# Fitting a nanobody to a MarR-family regulator

How does a binder grip a surface where oily side chains lie among charged and polar ones? It must cover the former without stranding the latter away from water or a partner. That is the problem on this largely helical face of a MarR-family DNA-binding transcriptional regulator from Halobacteroidaceae.

Target: MNDGVQEVEMLLRTISSKINKETKDNLSKFNLNKSRFFVLIIVSKYENITMGELKKEMHLACSSITNLVDKLEDDNLLKRSRSKEDRRVINLHLTEKGEELLESIMTFRCQYINQAIKKLDVTETLQLKDTLKKINQLLGESSC

Starting nanobody: EVQLVESGGGLVQAGGSLRLSCVASGIIISDNLMAWYRQPPGNERDWVATIIRKPTNYADSVKGRFTVSRDNAKNTLYLQMNSLEPEDTATYYCWDSLNKIWGQGTLVTVSS

Predicted complex (target, then binder):
């Protein structure tokens, strides 16, 4: 018989792939790809993130992160600013346009999966959320 | 029962303007990812504009001339088309990406 863990891995991968497929055309219509979208998420998550901190979160070479940030700034989705404390430090912020775009894409992704989730009863939905949260925490114990 | 119905098409002179409407029934399109497409005679359906809640973007060929908007109270998506050119002649379709529904189309003819 198949291993239940193998089926869980396949289902998580397949569900994630379905969500990403549904958003792919929408990302491209706004000149985003996966990497640029992920930058918006990270910058939104961490107030006043520096270029160095973004590089660490994305595991990218310095020149690669600079190109991503340049493109997003050219599209007015993200803005550089110099730190008041150290002019050599560059902080990153989403613009109002960037925040609205990120929120709108995330809303669409939530609407998509809710077409399935709304057919579950309340108990099933709560158990799913709690179990996924536990798995995520256990996998992420090596922190950030 | 669930449908999108476009209206506002017609014959217009080059340089003129038209406003298309897309009225949804049987579903609520508030905050949905909505788009306009057009199909020129004898050609495939081309993307024109997309709106995701508020953010909008446009195909290069229509930037600065066309504006997409919506009125959530009327459950309606709009396309304002200004400075129309003969190349804008097409059947225009409304698209709801979440529900995967096309409208029936409305014909726009731009004469020189």
């Amino acid at each position: 018989m198949n291993d239940g863990v193998q089926e869980v891995e396949m289902l998580l991968r397949t569900i994630s792939s379905k969500i990403n497929k549904e958003t792919k055309d929408n990302l491209s219509k706004f000149n985003l790809n996966k990497s640029r979208f992920f930058v918006l998420i990270i910058v939104s998550k961490y107030e006043n993130i520096t270029m160095g901190e973004l590089k660490k979160e994305m595991h990218l070479a310095c020149s690669s992160i600079t190109n991503l940030v340049d493109k997003l700034e050219d599209d007015n989705l993200l803005k550089r600013s110099r730190s008041k404390e150290d002019r050599r430090v560059i902080n990153l912020h989403l613009t109002e346009k960037g925040e609205e775009l990120l929120e709108s894409i995330m809303t669409f992704r939530c609407q998509y999966i809710n077409q399935a989730i709304k057919k579950l009863d309340v108990t099933e939905t709560l158990q799913l959320k709690d179990t996924l949260k536990k798995i995520n925490q256990l996998l992420g114990e090596s922190s950030c | 029962e669930v449908q999108l119905v476009e209206s506002g098409g017609g014959l217009v002179q080059a340089g003129g303007s038209l406003r298309l409407s897309c009225v949804a029934s049987g579903i609520i399109i508030s905050d949905n990812l909505m788009a306009w497409y057009r199909q020129p005679p004898g050609n495939e359906r081309d993307w024109v504009a997309t709106i995701i809640r508020k953010p909008t973007n446009y195909a290069d060929s229509v930037k600065g001339r066309f504006t997409v908007s919506r009125d959530n109270a009327k459950n309606t998506l709009y396309l304002q088309m200004n400075s129309l050119e003969p190349e804008d002649t097409a059947t225009y379709y409304c698209w709801d990406s979440l529900n995967k529904i096309w409208g029936q189309g409305t014909l726009v003819t731009v004469s020189s």

Numbering is sequential along each chain, with no antibody scheme. All structures and binding effects here are computed, and only experiments could confirm them. Every edit is to the binder.

## Round 1: R53K

R53, in CDR2, lies against target E103, S104 and T107, salt-bridging E103 and hydrogen-bonding T107. Is lysine predicted to help, hurt or be neutral?

Result: Neutral. K53 keeps only the E103 bridge, suggesting that charge matters most here. R53 stays.

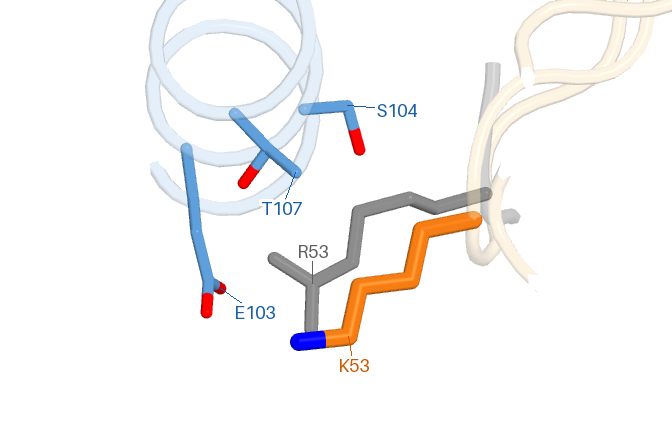
R53K beside target E103, S104 and T107, with the old side chain gray, the new orange and target residues blue. Each close-up shows one of several predicted models, with close polar atoms joined by dashes; a bond that most other predictions lack is treated as absent in the text.

## Round 2: S30E and P55T

S30, in CDR1, grazes target Q111; P55, in CDR2, rests against F30, E100, L101 and S104. Before ordering this variant, should we expect better or worse binding?

Result: Better; both edits join the running best. E30 still only grazes Q111, while T55 keeps target F30 and hydrogen-bonds S104. Binder R53 gains a salt bridge to E100 and loses its T107 bond. Threonine's hydroxyl may help, but neither edit is tested alone.

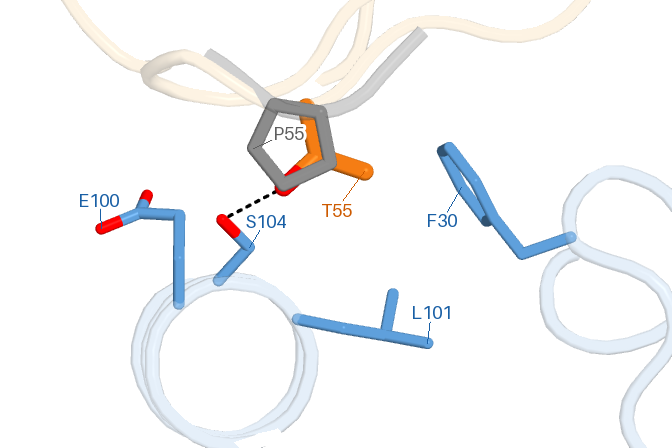
P55T with target F30, E100, L101 and S104.

## Round 3: T55Q and N99D

T55 touches target F30 and bonds to S104; N99, in CDR3, skims Q115. Is predicted binding better after these edits?

Result: No, it is worse. Q55 reaches F30, E100 and L101 but lacks the S104 bond, and D99 remains marginal. The lost bond or the added negative charge could be responsible.

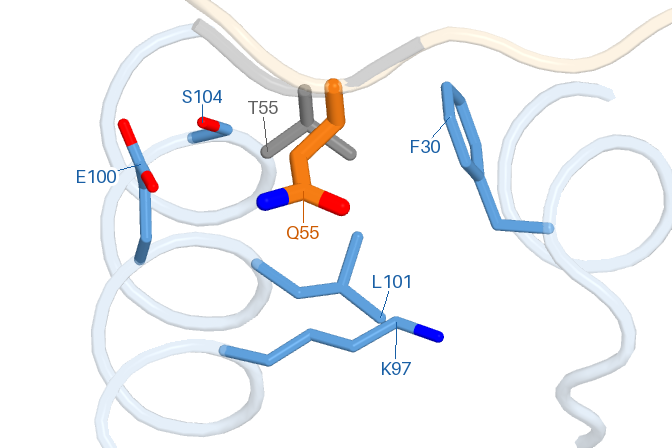
T55Q with target F30, K97, E100, L101 and S104.

## Round 4: L33I

L33, in CDR1, nestles against target N26 and F108. How does isoleucine affect the computed favourability of binding?

Result: It goes down. I33 keeps both partners and binder D31 meets T107, but hydrogen bonds from binder N32 to Q111 and I52 to S104 vanish, as does N57's contact with target F30. Branching near the backbone may displace neighbouring residues.

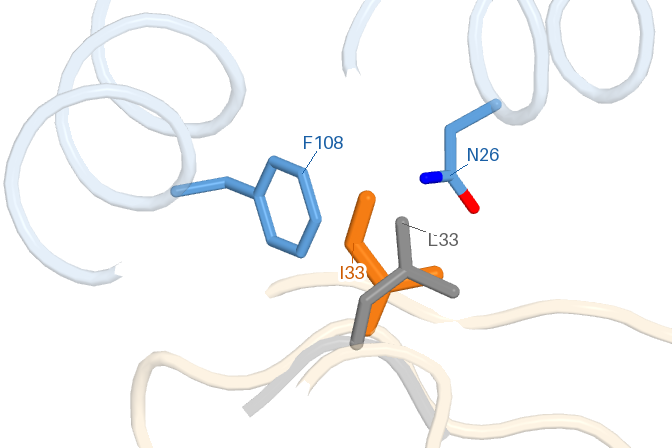
L33I with target N26 and F108.

## Round 5: L33F

The same leucine, against target N26 and F108, becomes phenylalanine. Does the modelled variant hold on as well as before?

Result: Yes, about as well. F33 touches the same residues. Like leucine, it branches farther from the backbone than isoleucine, which may explain the tolerance. L33 stays.

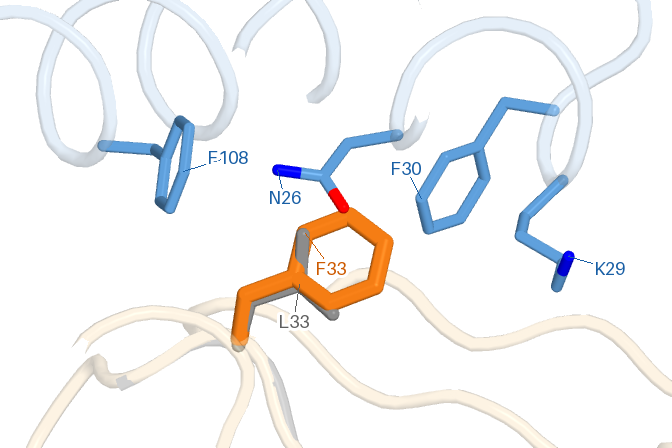
L33F with target N26, K29, F30 and F108.

## Round 6: L98F and K100R

In CDR3, L98 contacts target F108, Q111 and Q115, and K100 salt-bridges E22. Should this pair help, hurt or change little?

Result: It hurts predicted binding badly, and the binder cannot be placed reliably. Both edits preserve chemical character, so shape may be at fault, though neither can be singled out.

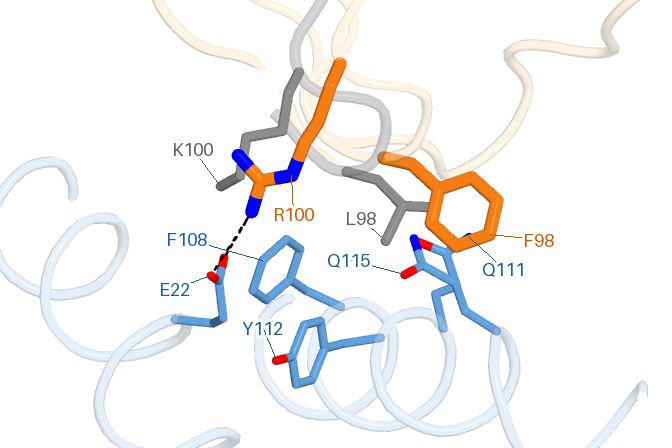
L98F and K100R with target E22, F108, Q111, Y112 and Q115.

## Round 7: T56Y and S97M

T56, in CDR2, brushes target F30; S97, in CDR3, brushes N26 and F108. Would this variant be expected to bind better or worse than the running best?

Result: Far worse. M97 meets F108, but Y56 finds no lasting partner. Binder D31 and N99 gain hydrogen bonds, while N32 loses Q111 and both R53 and K54 lose E100. The added bulk may shift the loops.

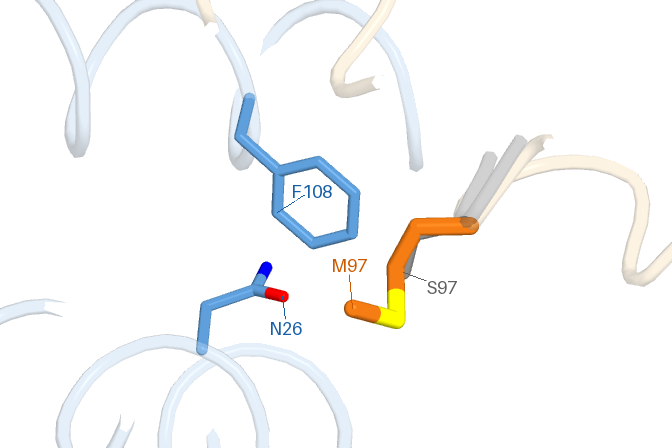
S97M with target N26 and F108.

## Round 8: T50M

T50, in CDR2, sits against target F30. Does methionine improve predicted binding?

Result: Yes, and it is carried forward. M50 touches both K29 and F30, and binder L33 now reaches F30 too. A longer, flexible nonpolar chain probably fills space beside the ring.

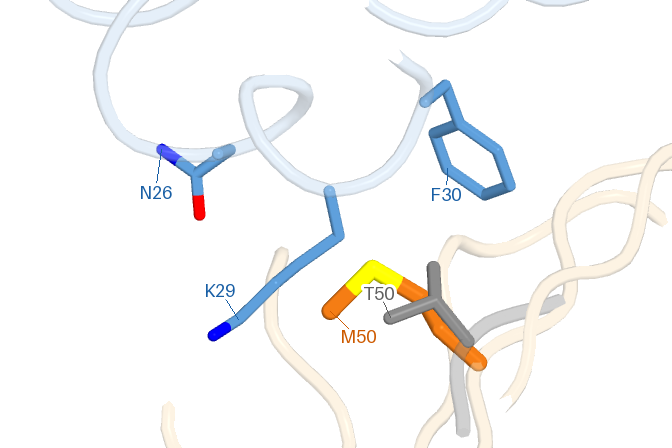
T50M with target N26, K29 and F30.

## Round 9: R53D and L98R

R53 salt-bridges target E100 and lies along E103, S104 and T107. L98 touches Q111 and Q115, with a backbone hydrogen bond to the latter. What happens to the computed favourability of binding?

Result: It falls sharply, leaving no trustworthy arrangement. Aspartate would face repelling glutamates, and arginine would put charge near a hydrophobic patch. Either could be responsible.

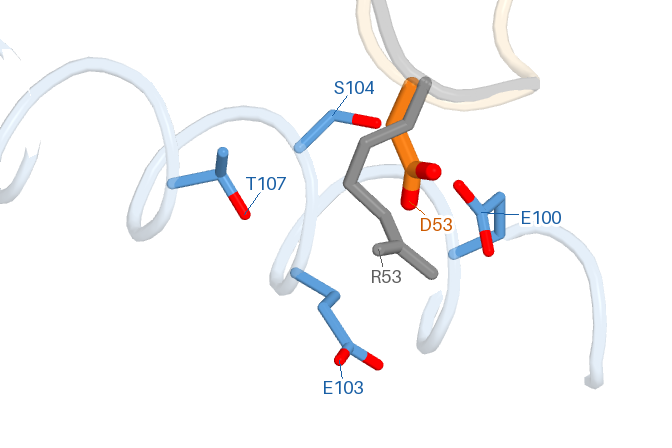
R53D, laid onto the earlier design's pose, with target E100, E103, S104 and T107.

## Round 10: N32Y

N32, in CDR1, hydrogen-bonds target Q111. Is the tyrosine variant predicted to hold on as well?

Result: Yes, about equally. Y32 leans against Q111, apparently trading a hydrogen bond for surface contact of similar worth. The running best keeps N32.

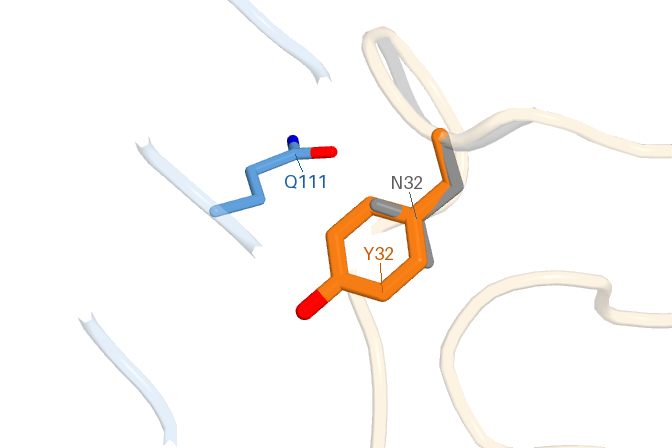
N32Y with target Q111.

## Round 11: N57D

N57, in CDR2, hydrogen-bonds the backbone of target K29 and touches F30. Is aspartate expected to help, hurt or be neutral?

Result: It hurts. D57 keeps F30 but loses the bond, probably because aspartate has no amide hydrogen to offer a backbone carbonyl.

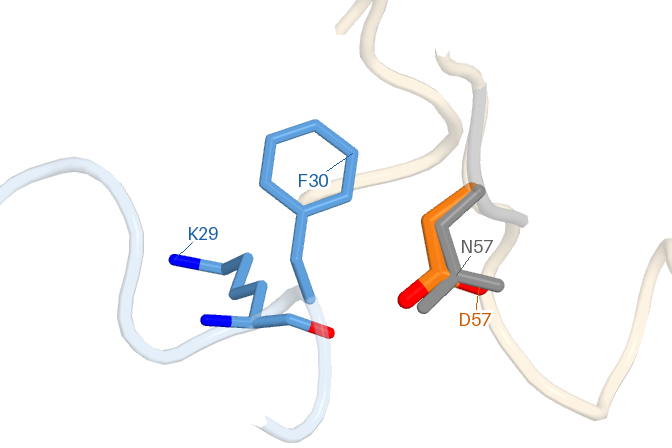
N57D with target K29 and F30.

## Round 12: E30D

Binder E30 only grazes target Q111. Should we expect better or worse binding from the shorter acid?

Result: Neither; it is about the same. D30 is equally peripheral, so length seems unimportant here. E30 stays.

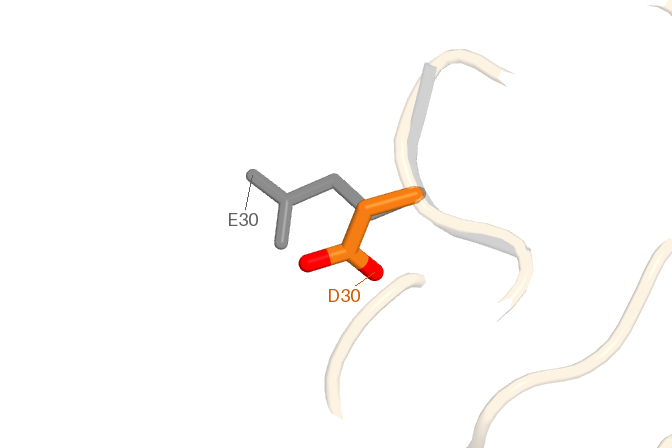
E30D, with no target residue close enough to draw.

## Round 13: I52T

I52, in CDR2, fits against target F30, S104 and F108, and its backbone hydrogen-bonds S104. Is predicted binding better with threonine?

Result: No, it is far worse, and the model finds no dependable placement. A smaller, polar side chain probably leaves the aromatic rings poorly covered.

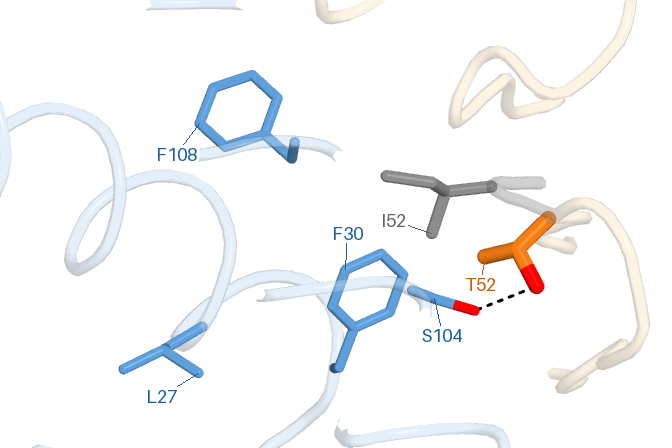
I52T with target L27, F30, S104 and F108.

## Round 14: I52H and T55N

I52 spans target F30, S104 and F108; T55 touches F30 and bonds to S104. How does computed favourability respond to these edits?

Result: It drops steeply. H52 contacts S104, T107 and F108 and hydrogen-bonds Q111 and the S104 backbone, while N55 hardly reaches the target. Both lose F30, and binder R53 loses its E100 bridge. The new polar bonds apparently cannot replace hydrophobic cover, though the edits' effects are inseparable.

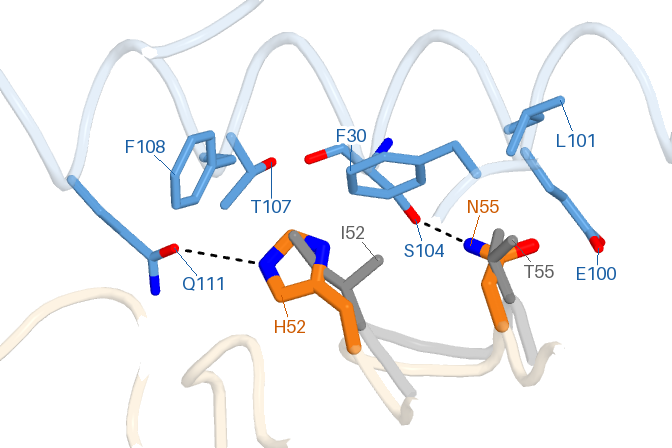
I52H and T55N with target F30, E100, L101, S104, T107, F108 and Q111.

## Round 15: N32Y and N99R

N32 hydrogen-bonds target Q111, and N99 skims Q115. Does this modelled variant hold on as well as before?

Result: Yes, and better; both edits are kept. Y32 rests on Q111, binder D31 gains a backbone bond to Q111, and L98 regains F108. Since N32Y alone was neutral, N99R seems to contribute, alone or with the tyrosine. R99 still only skims Q115, so its own contacts do not explain the gain.

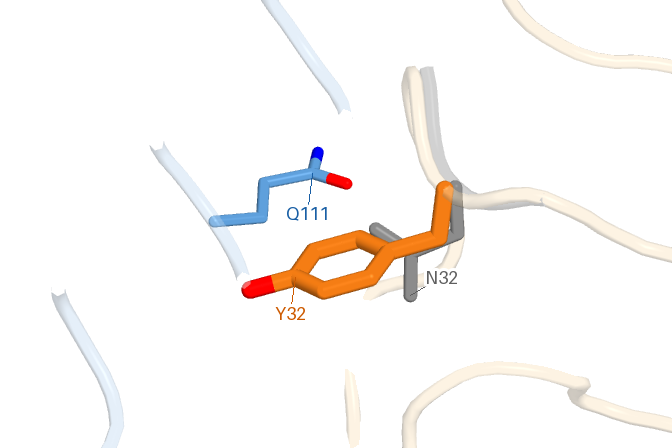
N32Y with target Q111.

## Round 16: I51R

I51, in CDR2, makes only glancing contact with target F30. Is arginine predicted to help, hurt or be neutral?

Result: It hurts greatly. R51 is just as marginal, so contacts give no explanation. This position often faces a nanobody's core, where charge could disturb the fold.

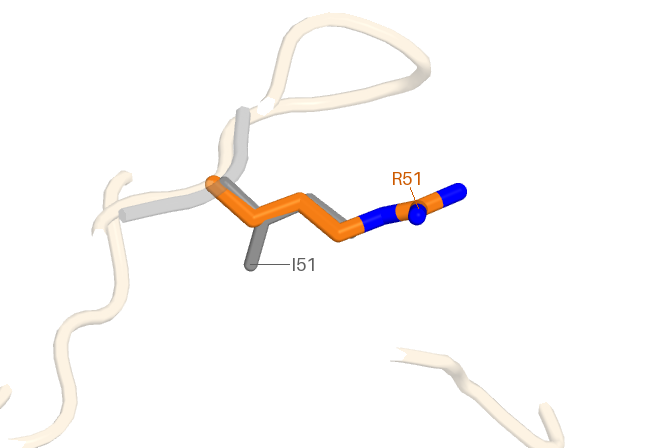
I51R, with no target residue close enough to draw.

## The overall best

The round 15 design carries S30E, N32Y, T50M, P55T and N99R. It is predicted to bind far better than the start, with a confidently modelled interface.

Final nanobody: EVQLVESGGGLVQAGGSLRLSCVASGIIIEDYLMAWYRQPPGNERDWVAMIIRKTTNYADSVKGRFTVSRDNAKNTLYLQMNSLEPEDTATYYCWDSLRKIWGQGTLVTVSS

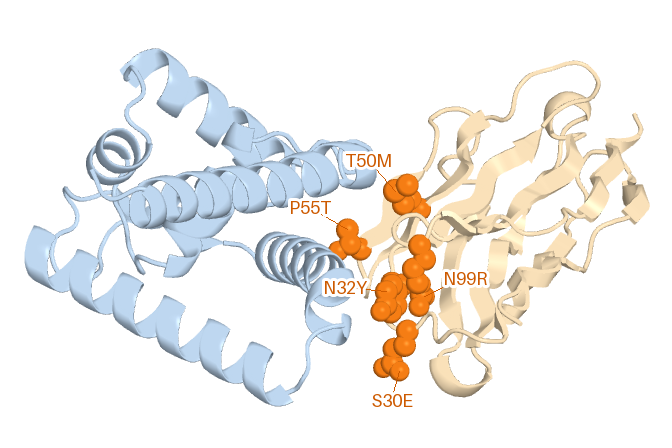
The final complex, target pale blue and binder pale orange, with side chains changed from the start as orange spheres.

## What this target wants

The predictions favor nonpolar cover for target F30 and F108: isoleucine at binder position 52, methionine at 50, and leucine or phenylalanine at 33. Binder W47 flanks target K29, and L98 covers F108, Q111, Y112 and Q115.

Around that patch, they favor a positive side chain at binder 53 facing E100 and E103, asparagine at 57 for the K29 backbone, and probably threonine at 55 for S104. Tyrosine at 32, against Q111, is favored together with arginine at 99.

They disfavor polar replacements at 52, isoleucine at 33, aspartate at 57 and arginine at 51. Added bulk at 56 and 97, and changes to L98, also warrant caution, although that evidence comes only from paired edits.